Side-chain changes in a nanobody against a DUF1617 family protein

The starting design is a nanobody (VHH) that sits across helices and a loop of a DUF1617 family protein from Bacillaceae. Every structure and outcome here is computed, and none comes from an assay.

Target: MQVTIKNAQIGQAIDLLFHLALKGKESRHRTKLIKLLAERLKEVEEQRKVLAEEYANKDGEEKPIIKDDKYEIGDQDAFQLDIQELYDEEIVIEGGDNQGMLETIKKVLDNCDKDFSGKEAVIYDYLCDQFEKGGNK

Starting nanobody: EVQLVESGGGLVKPGGSLRLSCAASGFTFDIYDMAWFRQAPGKEREFVSKIATDGDTNYADSVKGRFTISRDNAKNSLYLQMNSLRAEDTAVYYCARVDYDGTDETYIWGQGTLVTVSS

Predicted complex (target, then binder):
């Protein structure tokens, strides 16, 4: 079983998973998945910072110019394209040591009785789709 | 549900101090950058300070050296120590979770706490 999640969806996935009311093994496996996603989120935020520094205008000492906690971006269009590419990349969660966790979370999502609306419904449907695809592998 | 609840605002004389608190719930606090913003009557909401997950801090020039942001991840809490307060610091102060959504920053806001600096 192999599950992929776009970088753009990781934050909302963590929020959804956090709010699930679970006990025992389901709660432990949900927490393990959140930890993996949180590690990826930190990596993505670090890469976003690297891109911002790369595209930032520089001062006389070749240091990025920062105004009000924001990098002053020179080529905004190119920066936005590279950021979009980063956010379109996916974390790959392989089976092996994670197989039991992935199977547990698939069952949790499939059997979920919680009502979702708005953005929560969108992320819920997305996660269900990604775990369904992963179940075929 | 993500919730941010600010407290510690009040009336203080110029030169005084206040410590604001923000209690966070409904999300994994320690993986998000957190910030304080403020909004004076009739003005747009403005950046005050940010603290990253690694502890890096940033401040608006108008508060640098007077305000100190901190976080306690074990208590899911964000703090703002405000010293040497001035009349221009009068505003509603908002706790914010910083979300990086696609190519931009967005925020989830608290309800705010009023700080009034007056004689």

Numbering runs sequentially along each chain, not by an antibody scheme. CDR1 lies near target Ile14, His19 and Ala38, while CDR3 reaches target Asp15, Glu45, Arg48 and Ile83. CDR2 and framework Phe47 meet the target loop at Asp69. Each mutant makes one change to the baseline, meaning the best nanobody so far.

Phe27→Tyr alters a CDR1 residue that grazes target Asp15 and Phe18. The mutant is predicted to bind about as avidly as the baseline, so Phe stays. Tyrosine makes the same glancing contacts, and its hydroxyl apparently adds little.

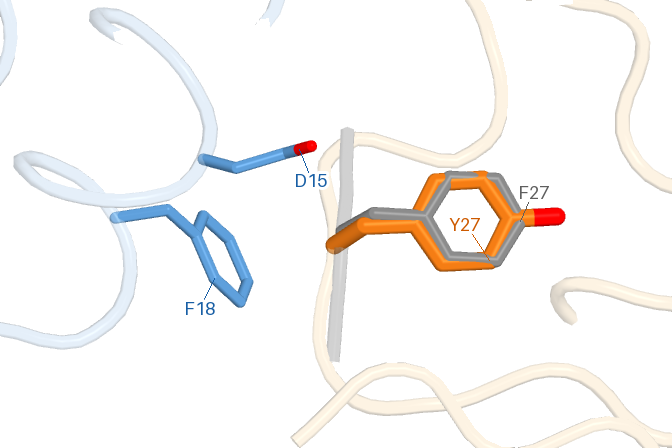
Phe27→Tyr beside target Asp15 and Phe18, with the old side chain gray, the new one orange and target residues blue. These views use one predicted model apiece and draw its polar contacts as dashes; the discussion ignores those that don't recur across predictions.

Tyr107→Arg replaces a CDR3 residue in light contact with target Lys70. Predicted affinity is essentially flat, and Tyr stays. The arginine forms a salt bridge with target Asp69 but sits near the positive Lys70, while binder Lys50 and Asn58 lose their bonds to Asp69. Gains and losses may cancel.

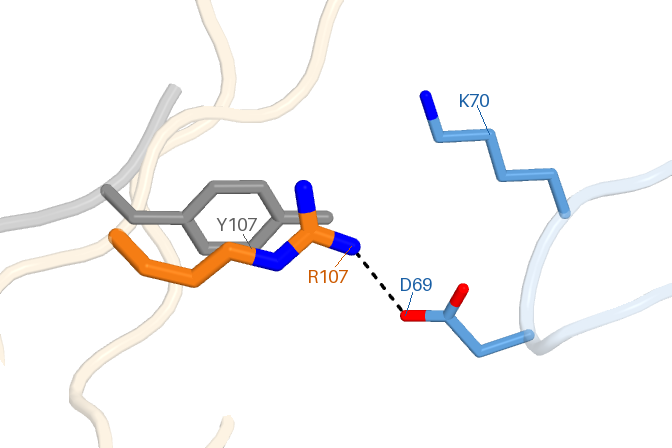
Tyr107→Arg with target Asp69 and Lys70.

Thr103→Ala trims a CDR3 residue resting against target Gln80 and Ile83. Owing to this change, the modelled complex strengthens greatly, and the mutant becomes the baseline. Alanine settles against target Phe79, and its backbone hydrogen-bonds to target Arg48. The smaller side chain probably lets the loop seat better.

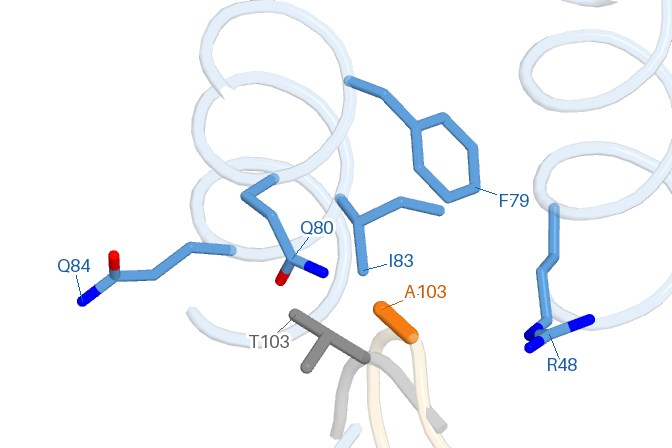
Thr103→Ala with target Arg48, Phe79, Gln80, Ile83 and Gln84.

Phe27→Gly removes the ring that skims target Asp15 and Phe18. This nanobody is expected to bind less avidly than the baseline and is set aside. Only a faint Phe18 contact remains. Since tyrosine is tolerated, a ring here may help shape CDR1.

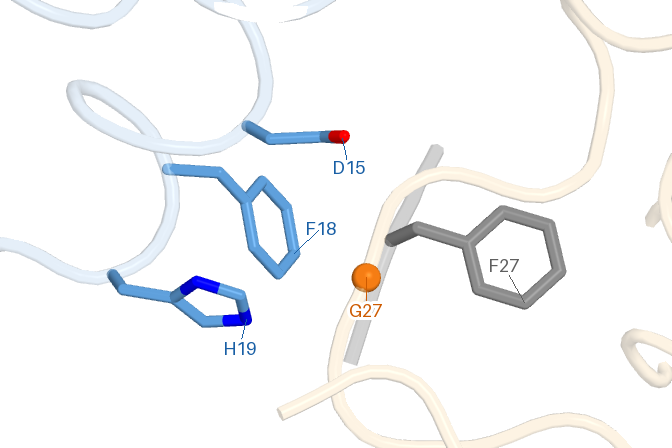
Phe27→Gly with target Asp15, Phe18 and His19.

Tyr100→Leu swaps out a CDR3 ring lying against target Glu45 and Arg48. Predicted affinity drops sharply, so Tyr stays. The mutant cannot be placed reliably on the target, which leaves no contacts to interpret. Leucine may be too short or too nonpolar for this charged surface.

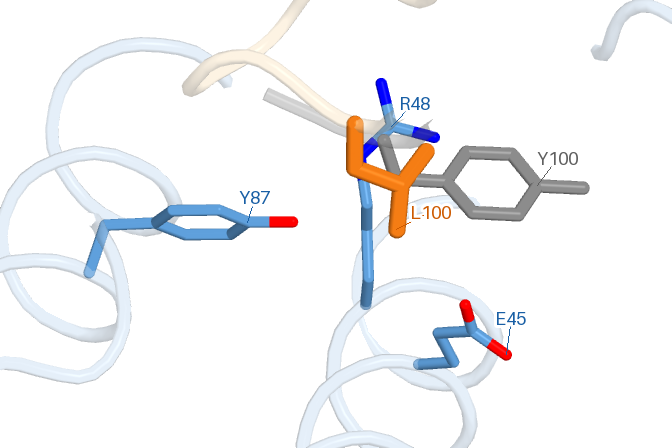
Tyr100→Leu with target Glu45, Arg48 and Tyr87.

Asp104→Ser neutralizes a CDR3 residue that brushes target Arg48. The computed complex weakens as a result, and the change is dropped. Serine brushes Arg48 too, so contacts don't explain the loss, though longer-range charge attraction might.

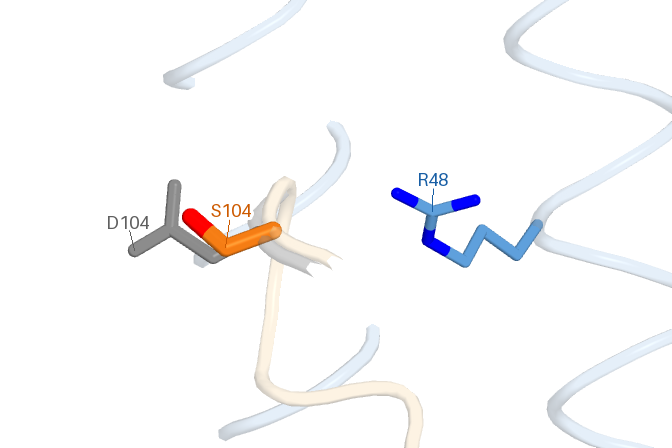
Asp104→Ser with target Arg48.

Tyr100→Arg puts a positive charge where the ring meets target Glu45 and Arg48. The mutant is predicted to bind less avidly than the baseline and is not kept. Arginine lies against both residues and forms a salt bridge with Glu45, but repulsion from Arg48 and loss of the ring may outweigh that.

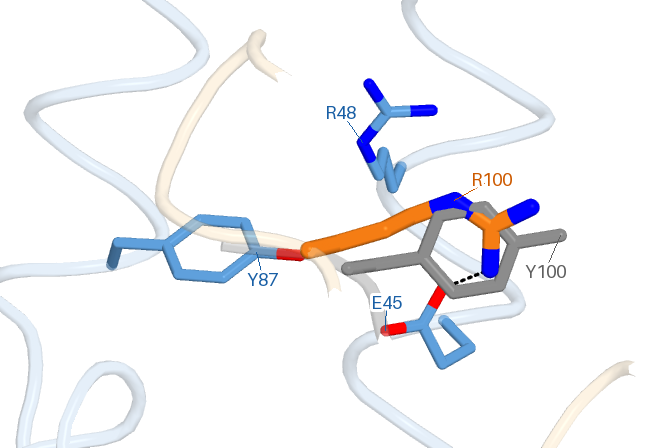
Tyr100→Arg with target Glu45, Arg48 and Tyr87.

Gly102→Lys adds a side chain where the CDR3 backbone hydrogen-bonds to target Arg48. Predicted affinity goes down, so Gly stays. That bond survives, the backbones of binder residues 100 and 102 gain bonds to target Tyr87, and binder Thr53 bonds to target Lys42. These gains don't account for the decline; perhaps the loop needs glycine's flexibility.

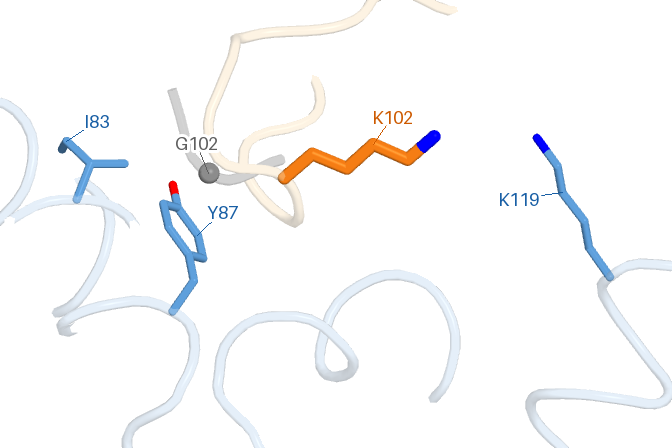
Gly102→Lys with target Ile83, Tyr87 and Lys119.

Glu105→Ser removes a negative CDR3 charge near the similarly charged target Asp69. The modelled complex holds about as before, and the baseline stands. Serine only grazes target Arg48, and the repulsion it relieves may be minor.

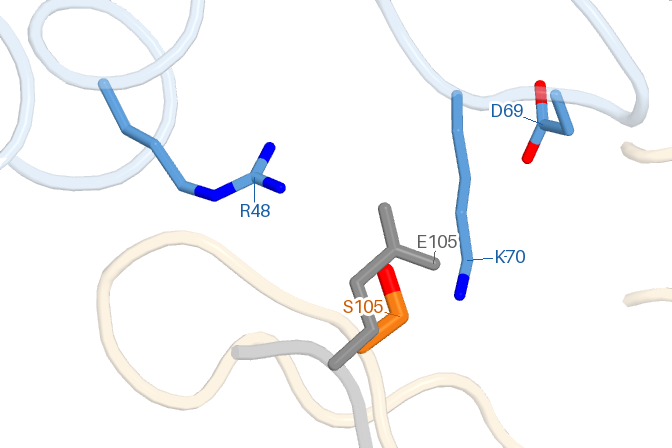
Glu105→Ser with target Arg48, Asp69 and Lys70.

Thr28→Val alters a CDR1 residue at the edge of target Phe18 and Ile34. This version is expected to bind about as avidly as the baseline, so Thr stays. Valine rests against Phe18, but trading a hydroxyl for a methyl seems too little to matter.

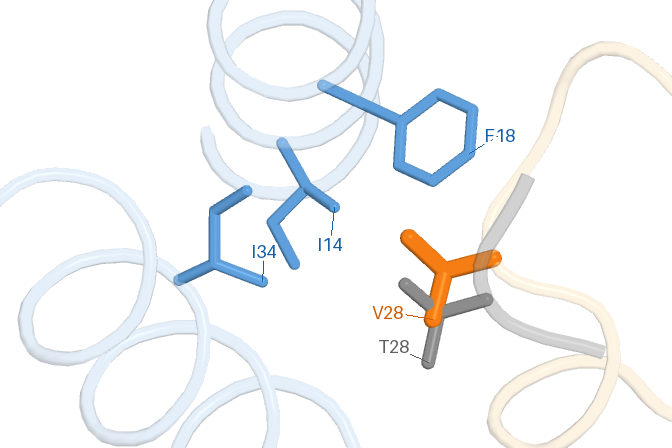
Thr28→Val with target Ile14, Phe18 and Ile34.

Asn58→Gln lengthens a CDR2 residue that sits against target Asp69 and hydrogen-bonds to it. Predicted affinity falls steeply, and Asn stays. Glutamine hardly contacts Asp69, while binder Phe47 and Lys50 lose their packing against target Asp68 and Asp69, respectively. The extra methylene probably disturbs a closely fitted patch.

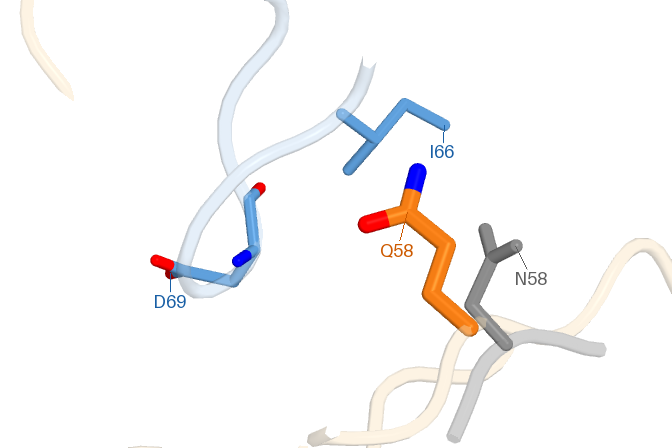
Asn58→Gln with target Ile66 and Asp69.

Thr28→Phe puts a ring where threonine lightly touches target Phe18 and Ile34. With this change the modelled complex weakens, so it is dropped. The ring presses against target Ile14, Phe18 and Ile34, yet the added contact doesn't help. Its bulk may strain the way CDR1 sits.

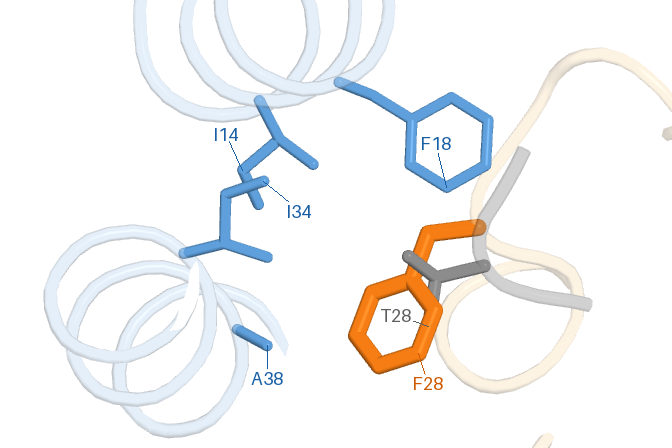
Thr28→Phe with target Ile14, Phe18, Ile34 and Ala38.

Ile31→Val shortens a CDR1 residue nestled against target Ile14 and Ala38. The mutant is predicted to bind less avidly than the baseline, and Ile stays. Valine keeps Ala38 but loses Ile14, suggesting that isoleucine's extra carbon is needed to span them.

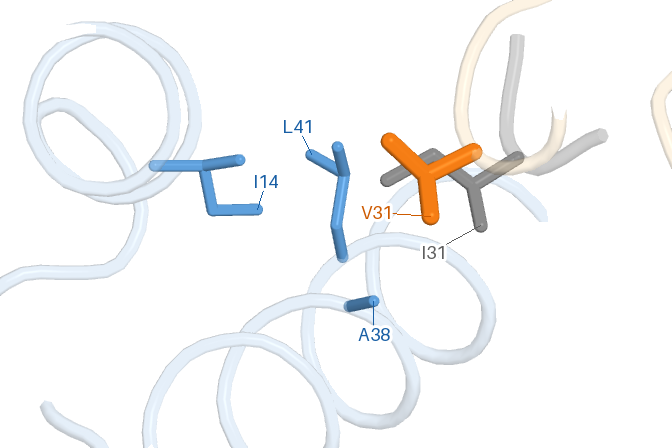
Ile31→Val with target Ile14, Ala38 and Leu41.

Arg97→Phe replaces the CDR3 residue that forms a salt bridge with target Asp15. Predicted affinity is far lower, so Arg stays. No dependable binding arrangement emerges. Phenylalanine cannot pair with the carboxylate, which is a likely cause.

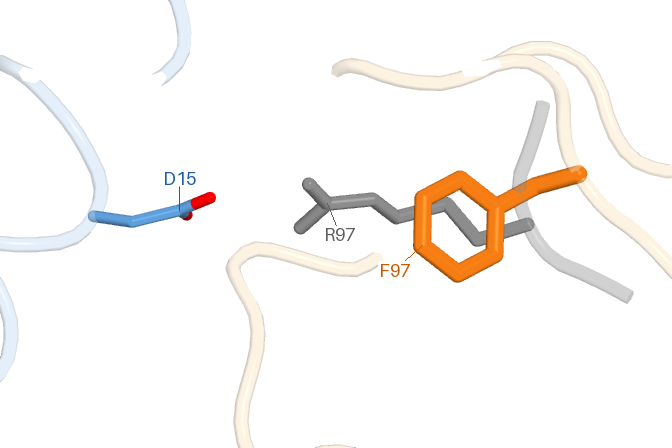
Arg97→Phe with target Asp15.

Asp101→Met changes a CDR3 residue with no consistent target contact. The computed complex stays about as strong, and the baseline is retained. Methionine finds no lasting partner either, so this side chain probably faces solvent.

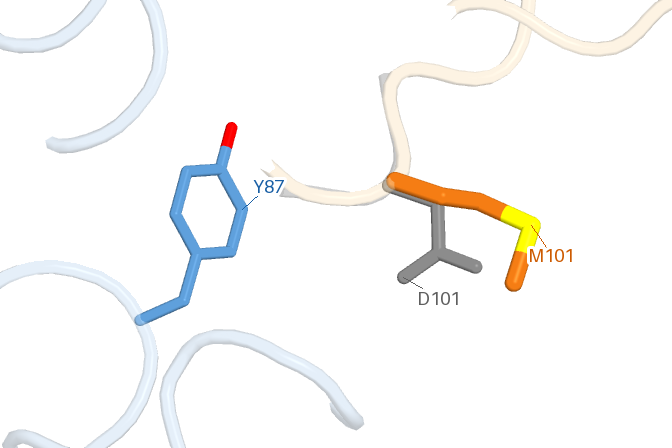
Asp101→Met with target Tyr87.

Thr28→Ile places a larger aliphatic group where threonine skims target Phe18 and Ile34. This nanobody is expected to bind more avidly than the baseline, and the change is carried forward alongside Ala103. Isoleucine leans on Phe18, and binder Asp33 no longer sits close to the negative target Glu45. Valine also reaches Phe18, so the difference may be fit, with isoleucine filling more space while avoiding phenylalanine's bulk.

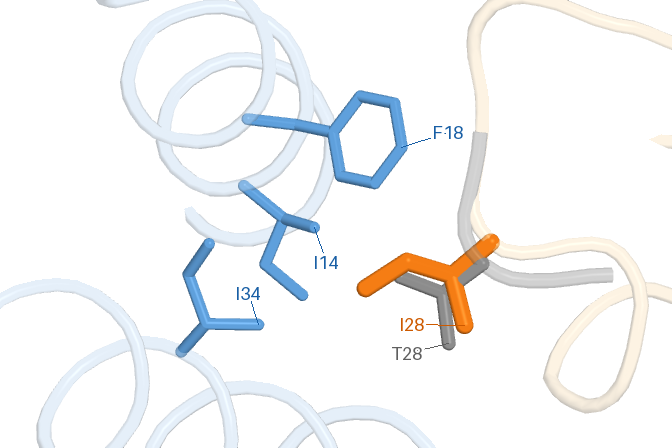
Thr28→Ile with target Ile14, Phe18 and Ile34.

Tyr100→Val puts a small branched residue in place of the ring against target Glu45 and Arg48. Predicted affinity drops a long way, and Tyr stays. Valine keeps only Arg48, and binder Glu105 loses a salt bridge to target Lys70. New bonds from binder Tyr32 to target Asp15 and binder Asp56 to target Lys49 don't compensate. Reach probably matters here, since the long arginine costs less than leucine or valine.

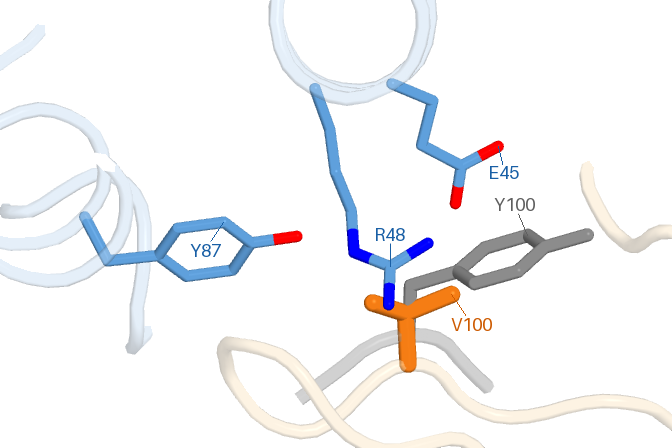
Tyr100→Val with target Glu45, Arg48 and Tyr87.

Tyr32→Arg replaces a CDR1 ring resting on target Leu41. Owing to this change, the modelled complex strengthens greatly, giving a new baseline. Arginine lies against target Gly11, hydrogen-bonds to its backbone and forms a salt bridge with target Asp15. Binder Ile28 now reaches target Ile34 and binder Asp56 pairs with target Lys49, although binder Asp33 is again near target Glu45. The likely benefit is that arginine can engage both a backbone carbonyl and a carboxylate.

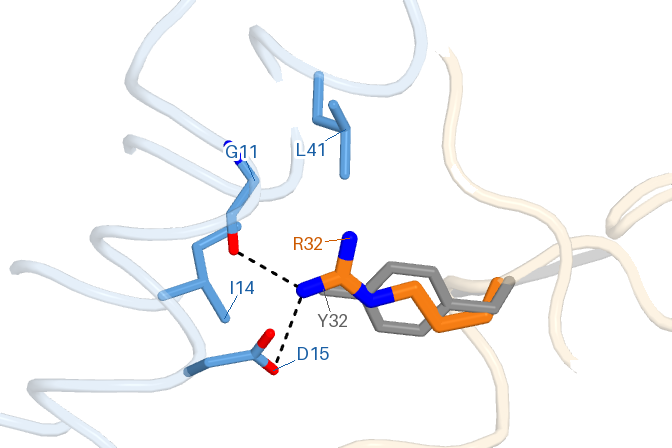
Tyr32→Arg with target Gly11, Ile14, Asp15 and Leu41.

The best design overall combines Thr28→Ile, Tyr32→Arg and Thr103→Ala. It is predicted to bind far better than the start, and its interface is modelled with confidence.

Final nanobody: EVQLVESGGGLVKPGGSLRLSCAASGFIFDIRDMAWFRQAPGKEREFVSKIATDGDTNYADSVKGRFTISRDNAKNSLYLQMNSLRAEDTAVYYCARVDYDGADETYIWGQGTLVTVSS

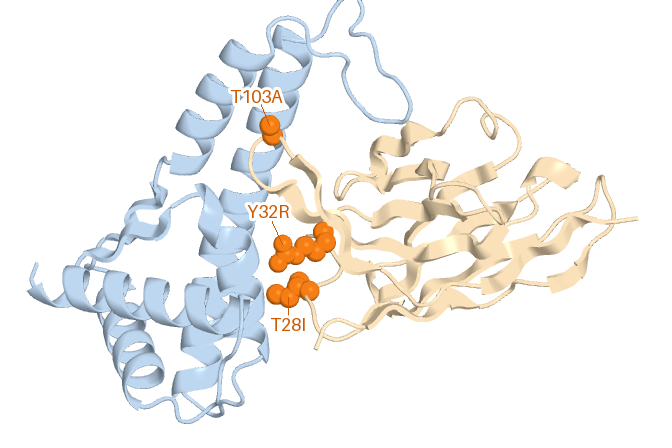
The whole final complex, with the target pale blue, the binder pale orange and side chains that differ from the start as orange spheres.

For this target, the predictions favor medium-sized aliphatic side chains against its hydrophobic patch of Ile14, Phe18, Ile34 and Ala38, with isoleucine the best residue tried at binder positions 28 and 31. They favor positive charge around target Asp15, supplied by binder Arg32 and Arg97. At the target's Asp69 loop, they prefer the short amide of binder Asn58, which sits there with binder Phe47 and Lys50. In CDR3, they favor Tyr100 across target Glu45 and Arg48, small residues at 102 and 103 whose backbones bond to Arg48, and aspartate over serine at 104.

On the binder, the predictions argue against stripping the ring from position 27, adding one at 28, shortening 31, lengthening 58, or replacing Arg97 or Tyr100. The changes tried at 101, 105 and 107 make little difference. An extra contact alone is a poor guide, since several mutants gain one and are still predicted to bind less well.